# Substitutions in a minibinder against a MORN repeat variant

The target is a MORN repeat variant from Bacillales.

Target sequence: MENKLLTKDEVGEIGYDYSDLEMAPPDDVLFITEGDSMDDWVPVTGVVYDLDDDGETLLYYGEYESGLPHGISVDFHSNGRLKRKCHIFHGAIHGEDQQWDAEGKLVFQGEHVHGVLAWYKKWNSAGELIEQQKEPADDMLNLIETQRKFYENRDWNLR

Starting binder sequence: MRRRRKYRRLPRFLNVFIYPGFILVNFDGRPFIIPVEVPEEEYDSVKRAVKRAVRRRYREENR

Modelled complex:
Amino acid sequence: MENKLLTKDEVGEIGYDYSDLEMAPPDDVLFITEGDSMDDWVPVTGVVYDLDDDGETLLYYGEYESGLPHGISVDFHSNGRLKRKCHIFHGAIHGEDQQWDAEGKLVFQGEHVHGVLAWYKKWNSAGELIEQQKEPADDMLNLIETQRKFYENRDWNLR
Amino acid sequence: MRRRRKYRRLPRFLNVFIYPGFILVNFDGRPFIIPVEVPEEEYDSVKRAVKRAVRRRYREENR
Repeated sequence: MENKLLTKDEVGEIGYDYSDLEMAPPDDVLFITEGDSMDDWVPVTGVVYDLDDDGETLLYYGEYESGLPHGISVDFHSNGRLKRKCHIFHGAIHGEDQQWDAEGKLVFQGEHVHGVLAWYKKWNSAGELIEQQKEPADDMLNLIETQRKFYENRDWNLR
Repeated sequence: MRRRRKYRRLPRFLNVFIYPGFILVNFDGRPFIIPVEVPEEEYDSVKRAVKRAVRRRYREENR
């Protein structure tokens, strides 16, 4: 099940350039700054993209809801190849996380539960499995349950 | 020509949660626990300080 990735032209047409946004600590909410007053700032909903310092190379795009990442997050190598694709639930990685080297080889695959890595596999450039964790350790299970309570007992209203 | 960015996007995800008796720092799925009790009125300032420290260390190590 492969979702089609957006191109540089597509993100440029529908998205917000990260460098044009303002970030508010401590939770790093991204805002559209339509006026001079912070009262006029609107948290971004939609696609946000980031270009390299040359202003031409697409390094990242992600989906945002009310100023925080929510949905797909995609990073690119400077040569344009896919570097990372992961899923975000209200600011934290949640779901599948896949990473590739600059030559296009899968080097990491895993799954997070509300920001805590639950299982993963890593490969070297020759395609050999060099590390894996098949399930969370017991202390990580406790943290996962803590994070579930935090995220799954909240009312995530659209704003 | 290089342009100055106001905020650099960290390519690794960083979240900070303050729970009774500890701080959970999730840096790209790798949790780090700081055993400490933080008064609720200090939550925002502590989150800012922790995120700043992690971001500074990340940039220095990836120079």

All structures and effects described here are computed predictions, and none has been checked by experiment.

## 1. Phe22Arg and Tyr43Lys

For this binder, Phe22Arg with Tyr43Lys is predicted to hinder binding severely. Binder Phe22, in the second strand, only grazes target Leu143, and binder Tyr43, in the second helix, has no lasting contact. The mutant cannot be placed reliably on the target. Exchanging aromatic residues for positive charges may disturb the binder's own fold, but the contacts do not explain the result. The starting design remains the parent sequence.

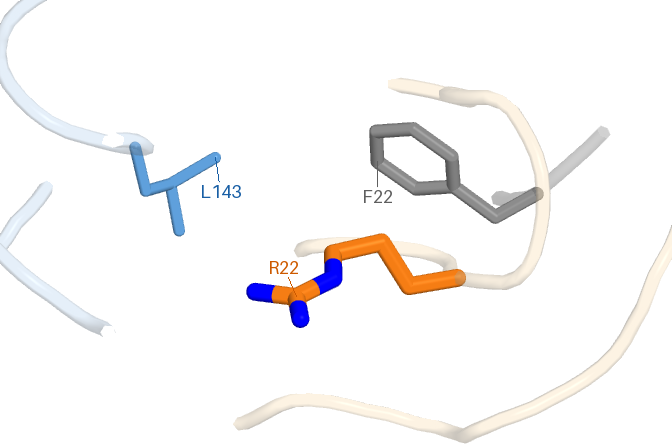
Phe22Arg beside target Leu143, with the old side chain gray, the new one orange and target residues blue. Dashes in these pictures mark polar contacts in a single prediction; the description keeps to bonds found in a majority of the models.

## 2. Arg4Lys, Arg12Val and Asn15Gln

Here Arg4Lys, Arg12Val and Asn15Gln keep predicted binding about steady. Neither binder arginine has a lasting contact to lose, and the new Lys4 merely brushes target Ser19. In the binder's first strand, Gln15 keeps the hydrogen bond that Asn15 makes to the backbone of target Gly91, while its longer side chain also touches Ala92 and bonds to Tyr151. Binder Arg3 loses its hydrogen bond to target Ser19, perhaps offsetting these gains. The parent sequence is unchanged.

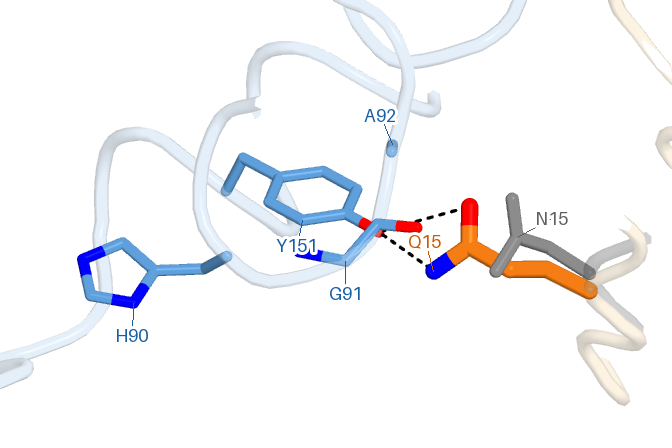
Asn15Gln with target Gly91, Ala92 and Tyr151.

## 3. Leu14Ile and Asn26Pro

In simulations of the complex, the Leu14Ile/Asn26Pro mutant is predicted to bind more favorably than the parent sequence. Little changes locally: binder Ile14 gains a faint contact with target Asp28, and binder Pro26 rests against target Gly115 as Asn26 does.

In the binder's first helix, however, Arg8 and Arg12 gain salt bridges to target Asp50, although Phe13 leaves target Cys86 and Ile88. Better charge pairing may account for the gain, which cannot be assigned to either substitution. Both are carried forward.

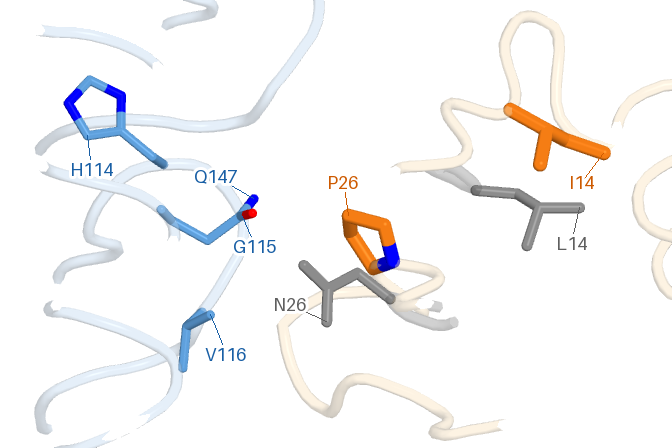
Asn26Pro and Leu14Ile, with target His114, Gly115, Val116 and Gln147.

## 4. Arg4Lys and Ser45Glu

For this binder, Arg4Lys with Ser45Glu is predicted to be roughly binding-neutral. Neither binder position, one in the opening loop and the other in the second helix, engages the target before or after, which probably explains the tolerance. Mutant 3 remains the parent sequence.

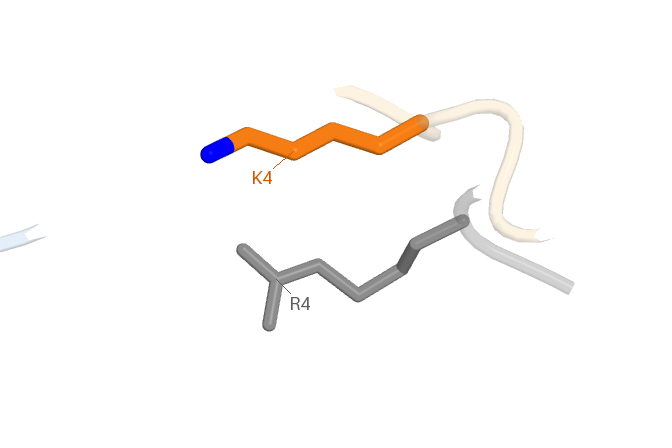
Arg4Lys, with the old binder overlaid on the new pose and no target residue close enough to draw.

## 5. Pro11Ser, Phe17Asn and Pro26Asn

Here Pro11Ser, Phe17Asn and Pro26Asn raise predicted binding. In the binder's first helix, Pro11 makes no lasting contact, whereas Ser11 lies against target Met23 and Asp28. Neighboring Arg8 gives up its salt bridges and engages target Tyr18, while binder Arg5 pairs with target Asp50. Removing proline frees a backbone NH and may let the helix settle differently.

In the first strand, binder Phe17 contacts Gln147, Phe150 and Tyr151 on a target helix. The smaller Asn17 still touches Phe150 and hydrogen-bonds to Gln147, a natural partner for another amide. Binder position 26 reverts to asparagine and stays against target Gly115. The individual contributions are unresolved, and all three substitutions join Ile14 in the new parent sequence.

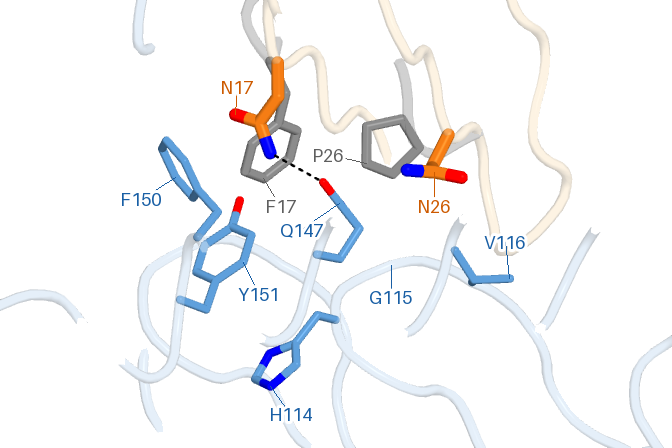
Phe17Asn and Pro26Asn with target Gly115, Gln147, Phe150 and Tyr151.

## 6. Arg9Phe and Tyr19Met

In simulations, the Arg9Phe/Tyr19Met mutant is predicted to bind far less favorably than the parent sequence. Binder Arg9 lies against target Tyr18 and Tyr60 and forms a salt bridge with Asp50. Phe9 loses these contacts and only skims target Arg84. Binder Met19 still touches target Thr146 and Phe150 but lacks the tyrosine hydroxyl that bonds to Gln147. Both sites appear to need polar groups as well as bulk. Neither substitution is kept.

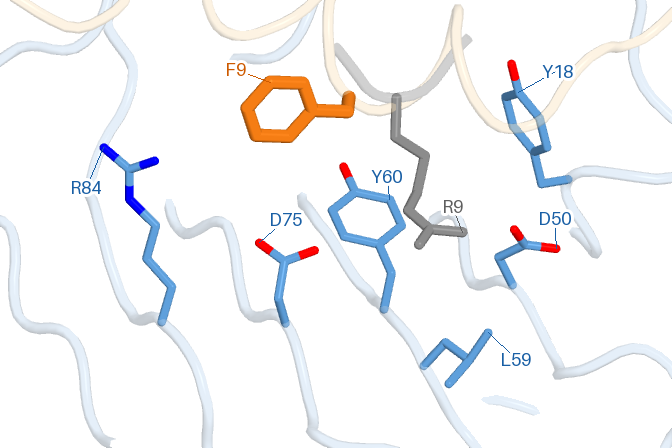
Arg9Phe with target Tyr18, Asp50, Tyr60 and Arg84.

## 7. Arg4Lys, Asn15Gln and Phe22Arg

For this binder, combining Arg4Lys, Asn15Gln and Phe22Arg is predicted to hinder binding. Binder Asn15 now hydrogen-bonds to target Gln147 and Tyr151, and Gln15 trades these partners for Ala92 and the Gly91 backbone. Binder Arg22 gains a hydrogen bond to target Thr146, while Lys4 makes no contact. The cost could come from the redirected amide or from losing the aromatic ring at position 22, as in mutant 1. The parent sequence stands.

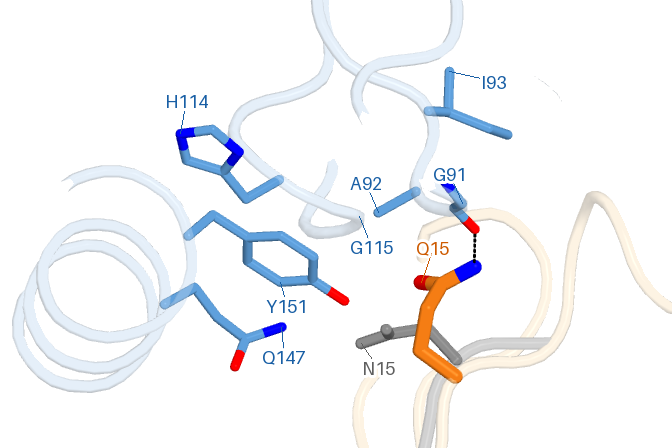
Asn15Gln with target Gly91, Ala92, Gln147 and Tyr151.

## 8. Arg4Lys and Ala49Asp

Here Arg4Lys and Ala49Asp leave predicted binding essentially steady. Both binder positions stay out of the interface, although Arg48, next to the new aspartate in the second helix, gains contact with target Pro26. As in mutant 4, an acidic residue seems acceptable where this helix does not meet the target. The substitutions are not adopted.

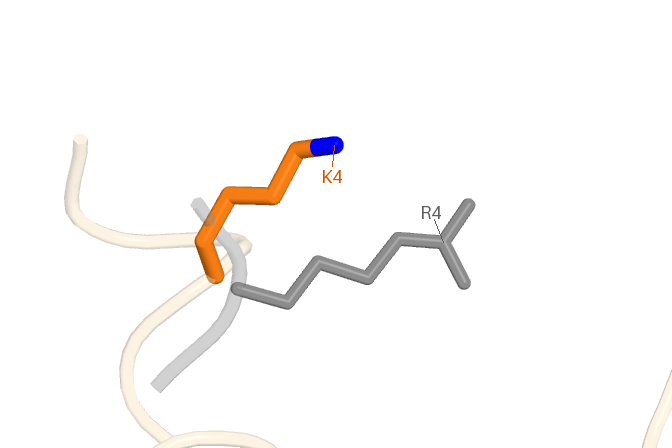
Arg4Lys, with no target residue near enough to show.

## 9. Arg4Lys, Arg12Val and Asn15Gln

In simulations, the Arg4Lys/Arg12Val/Asn15Gln mutant is expected to bind much less favorably than the parent sequence. The same substitutions are predicted to be neutral in mutant 2, but binder Arg12 has since acquired a role. It lies against target Tyr60 and Ile88, hydrogen-bonds to Ser73 and forms a salt bridge with Asp75. The short, uncharged Val12 only grazes target Arg84.

Binder Gln15 bonds to target Tyr151 but not Gln147, and binder Arg8 loses its hold on target Tyr18. A substitution's effect thus depends on the surrounding sequence. Mutant 5 remains the parent sequence.

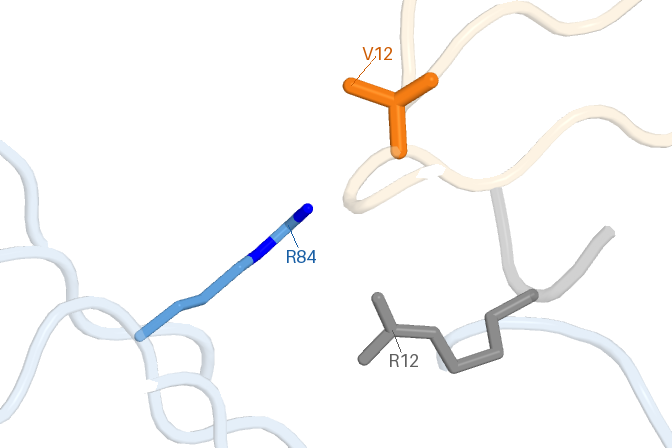
Arg12Val near target Arg84, with the old binder overlaid on the new pose.

## 10. Arg4Lys and Arg12Val

For this binder, Arg4Lys with Arg12Val is predicted to hinder binding. Val12 again loses the arginine's contacts, and binder Arg9 takes over target Asp75, apparently without making up for them. Since Lys4 touches nothing and also occurs in neutral mutants, Arg12Val is the likelier cause. The loss is smaller than in mutant 9, suggesting that Asn15Gln adds a cost of its own. The parent sequence is retained.

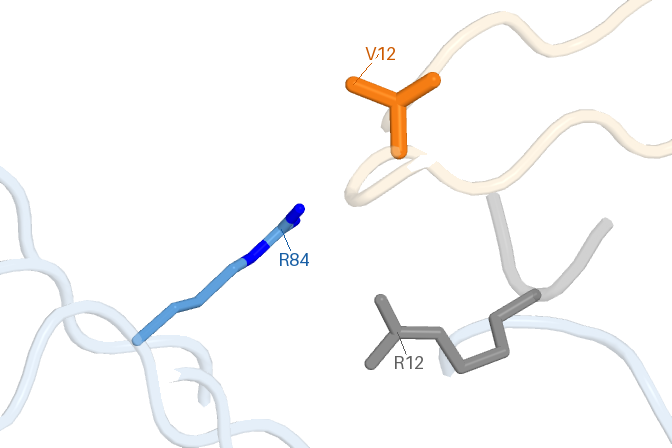
Arg12Val and target Arg84, with the old binder superimposed on the new pose.

## 11. Arg12Val and Asn15Gln

Here Arg12Val and Asn15Gln lower predicted binding sharply. The outcome resembles mutant 9, so Arg4Lys appears to matter little. Binder Val12 again fails to replace the arginine, and binder Arg8 releases target Tyr18 and Leu21. Binder Gln15 keeps its bonds to target Gln147 and Tyr151 and adds one to the His114 backbone, so its own contacts do not explain its apparent cost. Neither substitution is carried forward.

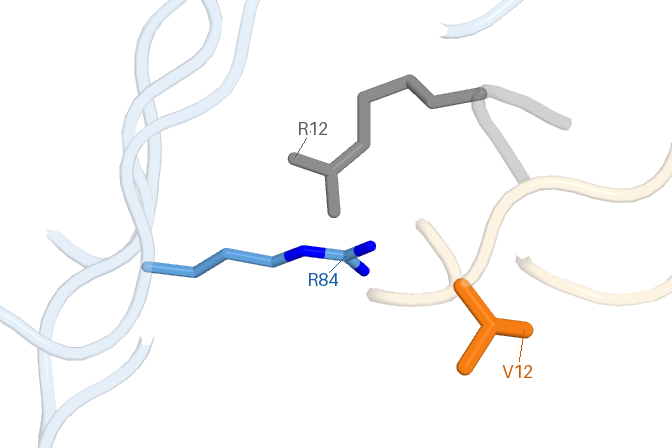
Arg12Val beside target Arg84, with the old binder laid over the new pose.

## 12. Phe13Leu and Pro31Asn

In simulations, the Phe13Leu/Pro31Asn mutant is predicted to bind far less favorably than the parent sequence. Binder Phe13 rests against target Arg84 and Ile93, contacts that the smaller Leu13 does not maintain. In the third strand, binder Pro31 meets target Met140 and Leu143, whereas polar Asn31 only brushes His112, Gly115 and Leu117. The binder shifts position, plausibly because nonpolar contacts fail at separate sites. The parent sequence is unchanged.

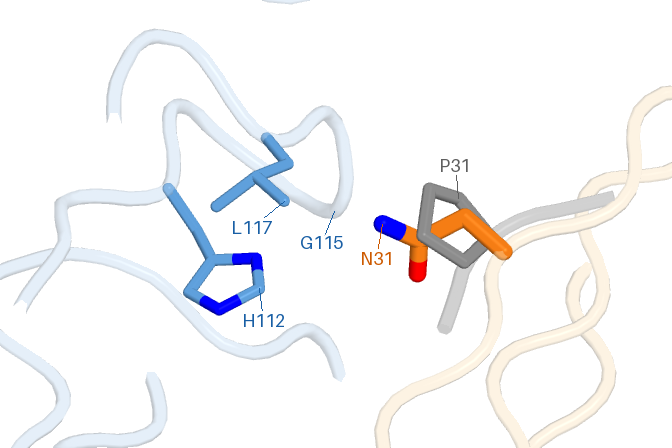
Pro31Asn with target His112, Gly115 and Leu117, the old binder overlaid on the new pose.

## 13. Arg5Ser, Arg12Leu and Tyr19Phe

For this binder, Arg5Ser, Arg12Leu and Tyr19Phe together are predicted to hinder binding. Binder Ser5 loses the arginine's salt bridge to target Asp50 and its hydrogen bond to the Leu51 backbone. Binder Leu12 touches target Tyr60 and Pro69 but cannot bond to Ser73 or Asp75. Binder Phe19 stays against target Thr146 and Phe150 without bonding to Gln147. Each substitution removes polar interactions, so any could contribute, and none is kept.

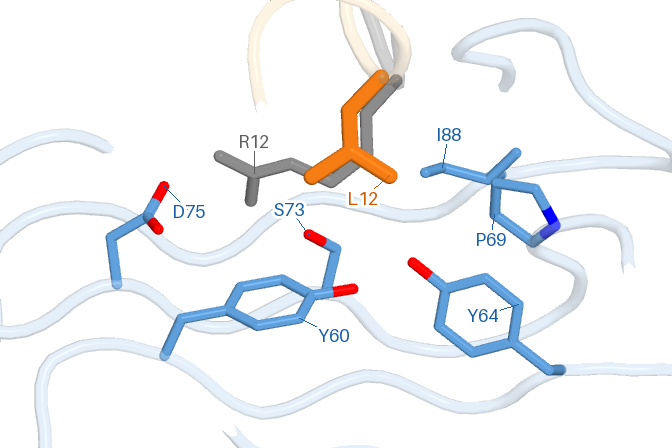
Arg12Leu with target Tyr60, Pro69, Ser73 and Asp75.

## 14. Arg12Lys and Leu24Ile

Here Arg12Lys and Leu24Ile greatly lower predicted binding. Binder Lys12 keeps the positive charge but loses the arginine's partners and sits near the like-charged target Arg84. In the second strand, binder Ile24 contacts target Leu143 and Gln147 just as Leu24 does. The binder moves on the target. Position 12 may need arginine's reach and broad guanidinium group, although an effect of isoleucine's branching cannot be excluded. The parent sequence stands.

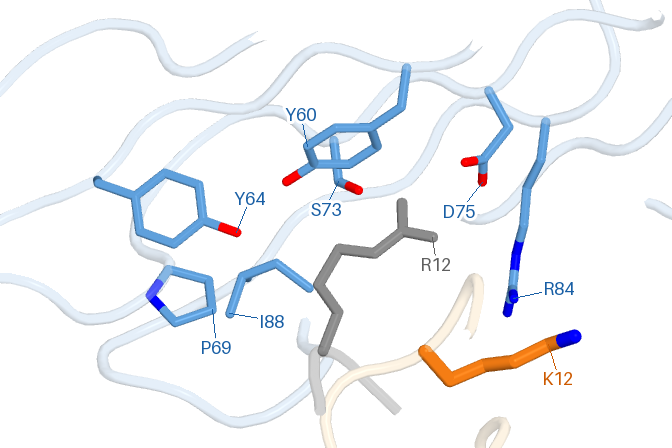
Arg12Lys with target Tyr60, Ser73, Asp75, Arg84 and Ile88.

## 15. Arg9Ile, Leu24Asp and Asn26His

In simulations, the Arg9Ile/Leu24Asp/Asn26His mutant is expected to bind much less favorably than the parent sequence. Binder Ile9 loses the arginine's contacts with target Tyr18, Asp50 and Tyr60, and the binder is displaced. Binder Asp24 and His26 both hydrogen-bond to target Gln147, and His26 also engages target Gly115 and Val116. These gains apparently cannot offset losing Arg9 and placing a charge against the nonpolar target Leu143. The substitutions are dropped.

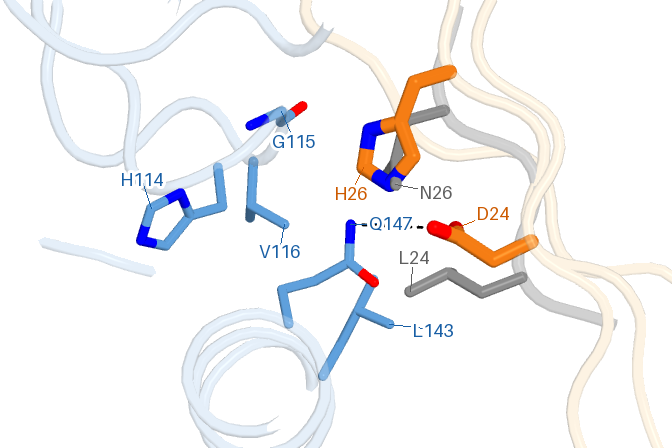
Asn26His and Leu24Asp with target Gly115, Val116, Leu143 and Gln147.

## 16. Tyr19Thr, Asp28Leu and Asp44Met

For this binder, Tyr19Thr, Asp28Leu and Asp44Met are predicted to hinder binding severely. In the parent sequence, Tyr19 spans target Thr146, Gln147 and Phe150, the binder's loop residue Asp28 pairs with target Arg84, and binder Asp44 touches target Pro26. The mutant yields no dependable bound arrangement, so its contacts are unknown. Losing the ring and the salt bridge is a plausible cause. The parent sequence is retained.

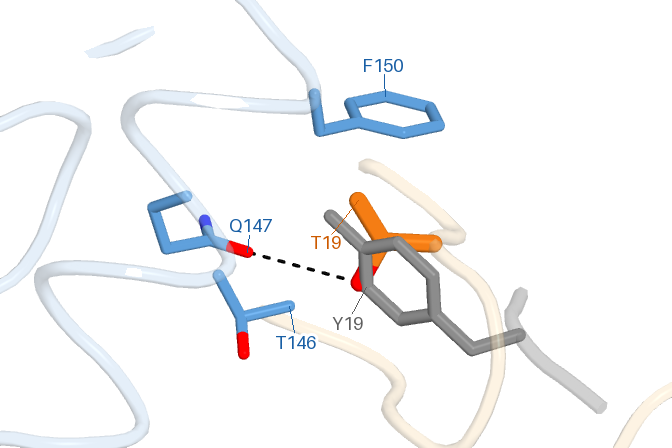
Tyr19Thr with target Thr146, Gln147 and Phe150.

## 17. Arg12Glu, Asp28Phe and Arg55Gln

Here Arg12Glu, Asp28Phe and Arg55Gln lower predicted binding substantially. Binder Glu12 touches target Pro69 and Ile88 but has the wrong charge for Asp75. Binder Phe28 loses the salt bridge to target Arg84. In the second helix, binder Gln55 exchanges a salt bridge with target Asp28 for a hydrogen bond to the target's Pro26 backbone. The binder changes position, probably reflecting the broken charge pairs. None of the substitutions is adopted.

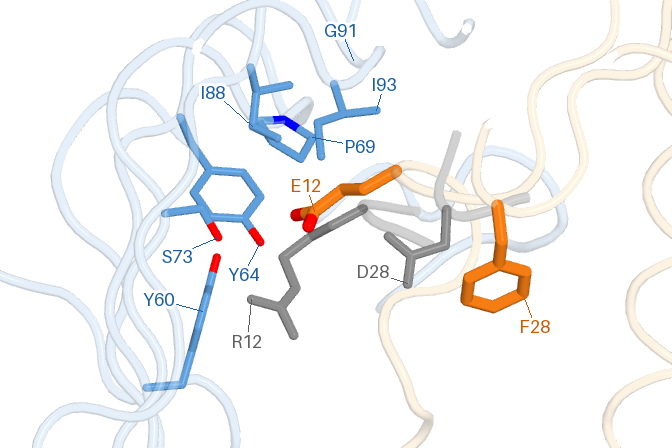
Arg12Glu and Asp28Phe, with target Tyr60, Pro69, Ser73 and Ile88.

## 18. Arg8Ala, Phe22Tyr and Arg30Ser

In simulations, the Arg8Ala/Phe22Tyr/Arg30Ser mutant is predicted to bind far less favorably than the parent sequence. Binder Arg8 lies against target Tyr18 and Met23 and bonds to the backbones of Tyr18 and Leu21. Ala8 keeps only its own backbone bond to target Tyr18. Binder Tyr22 remains marginal, and binder Ser30 removes a positive charge near target Lys122, which should ease repulsion. The lost Arg8 side chain is therefore the likeliest reason for the decline and an accompanying shift in position. The parent sequence is unchanged.

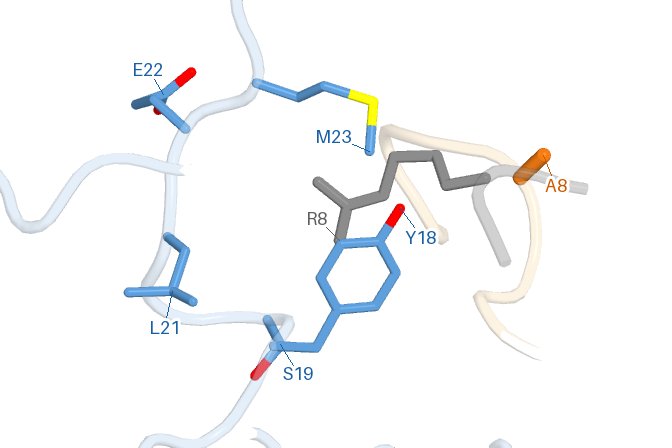
Arg8Ala with target Tyr18, Leu21 and Met23.

## 19. Arg12Leu, Asn26Ala and Ile33Thr

For this binder, Arg12Leu, Asn26Ala and Ile33Thr are predicted to hinder binding strongly. Binder Leu12 makes no lasting contact, and in the same helix Arg5 releases target Asp50 while Arg8 releases target Tyr18. Binder Ala26 and Thr33 stay against target Gly115 and Leu143, respectively, though threonine offers less nonpolar surface than isoleucine. The loosened first helix may explain much of the loss. The substitutions are not kept.

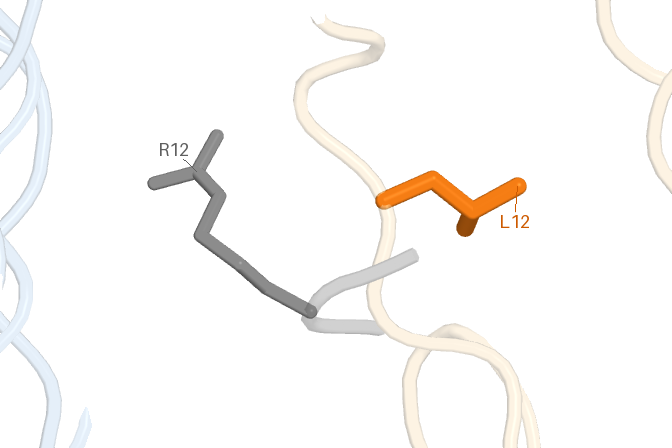
Arg12Leu, with the old binder overlaid on the new pose and no target residue within drawing range.

## What the target wants from a binder

Mutant 5 is the best design overall, with a confidently modelled interface and far better predicted binding than the start. Its net substitutions are Pro11Ser, Leu14Ile and Phe17Asn.

Final binder sequence: MRRRRKYRRLSRFINVNIYPGFILVNFDGRPFIIPVEVPEEEYDSVKRAVKRAVRRRYREENR

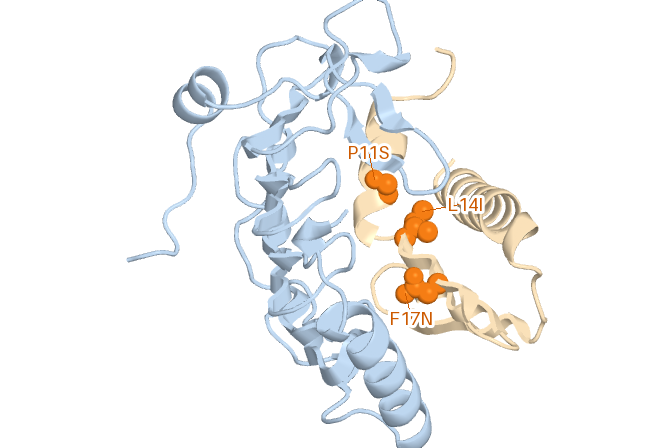
The final complex, with the target pale blue, the binder pale orange and side chains that differ from the start as orange spheres.

Because every mutant combines substitutions, preferences at individual positions are inferences. The predictions favor arginines at binder positions 5, 8, 9 and 12, which together meet target Asp50, Asp75, Tyr18 and Tyr60 with both charge and long side chains. The evidence is strongest for Arg12, where every mutant of the final design carrying valine, leucine, lysine or glutamate fares worse. In the same binder helix, Ser11 suits target Met23 and Asp28, and Phe13 covers target Arg84 and Ile93.

Along the target's helical surface, the predictions favor binder Asn15, Asn17 and Tyr19 as hydrogen-bond partners for target Gln147, with nonpolar binder Leu24, Pro31 and Ile33 around target Leu143. They also support keeping binder Asp28 opposite target Arg84, and binder Lys47, Lys51 and Arg55 opposite target Asp27 and Asp28, although the lysines are never varied.

Binder positions 4, 45 and 49 appear tolerant. The predictions argue against replacing the engaged arginines, lengthening Asn15, removing the Tyr19 hydroxyl, placing arginine at position 22, or putting polar residues against the target's Met140 and Leu143.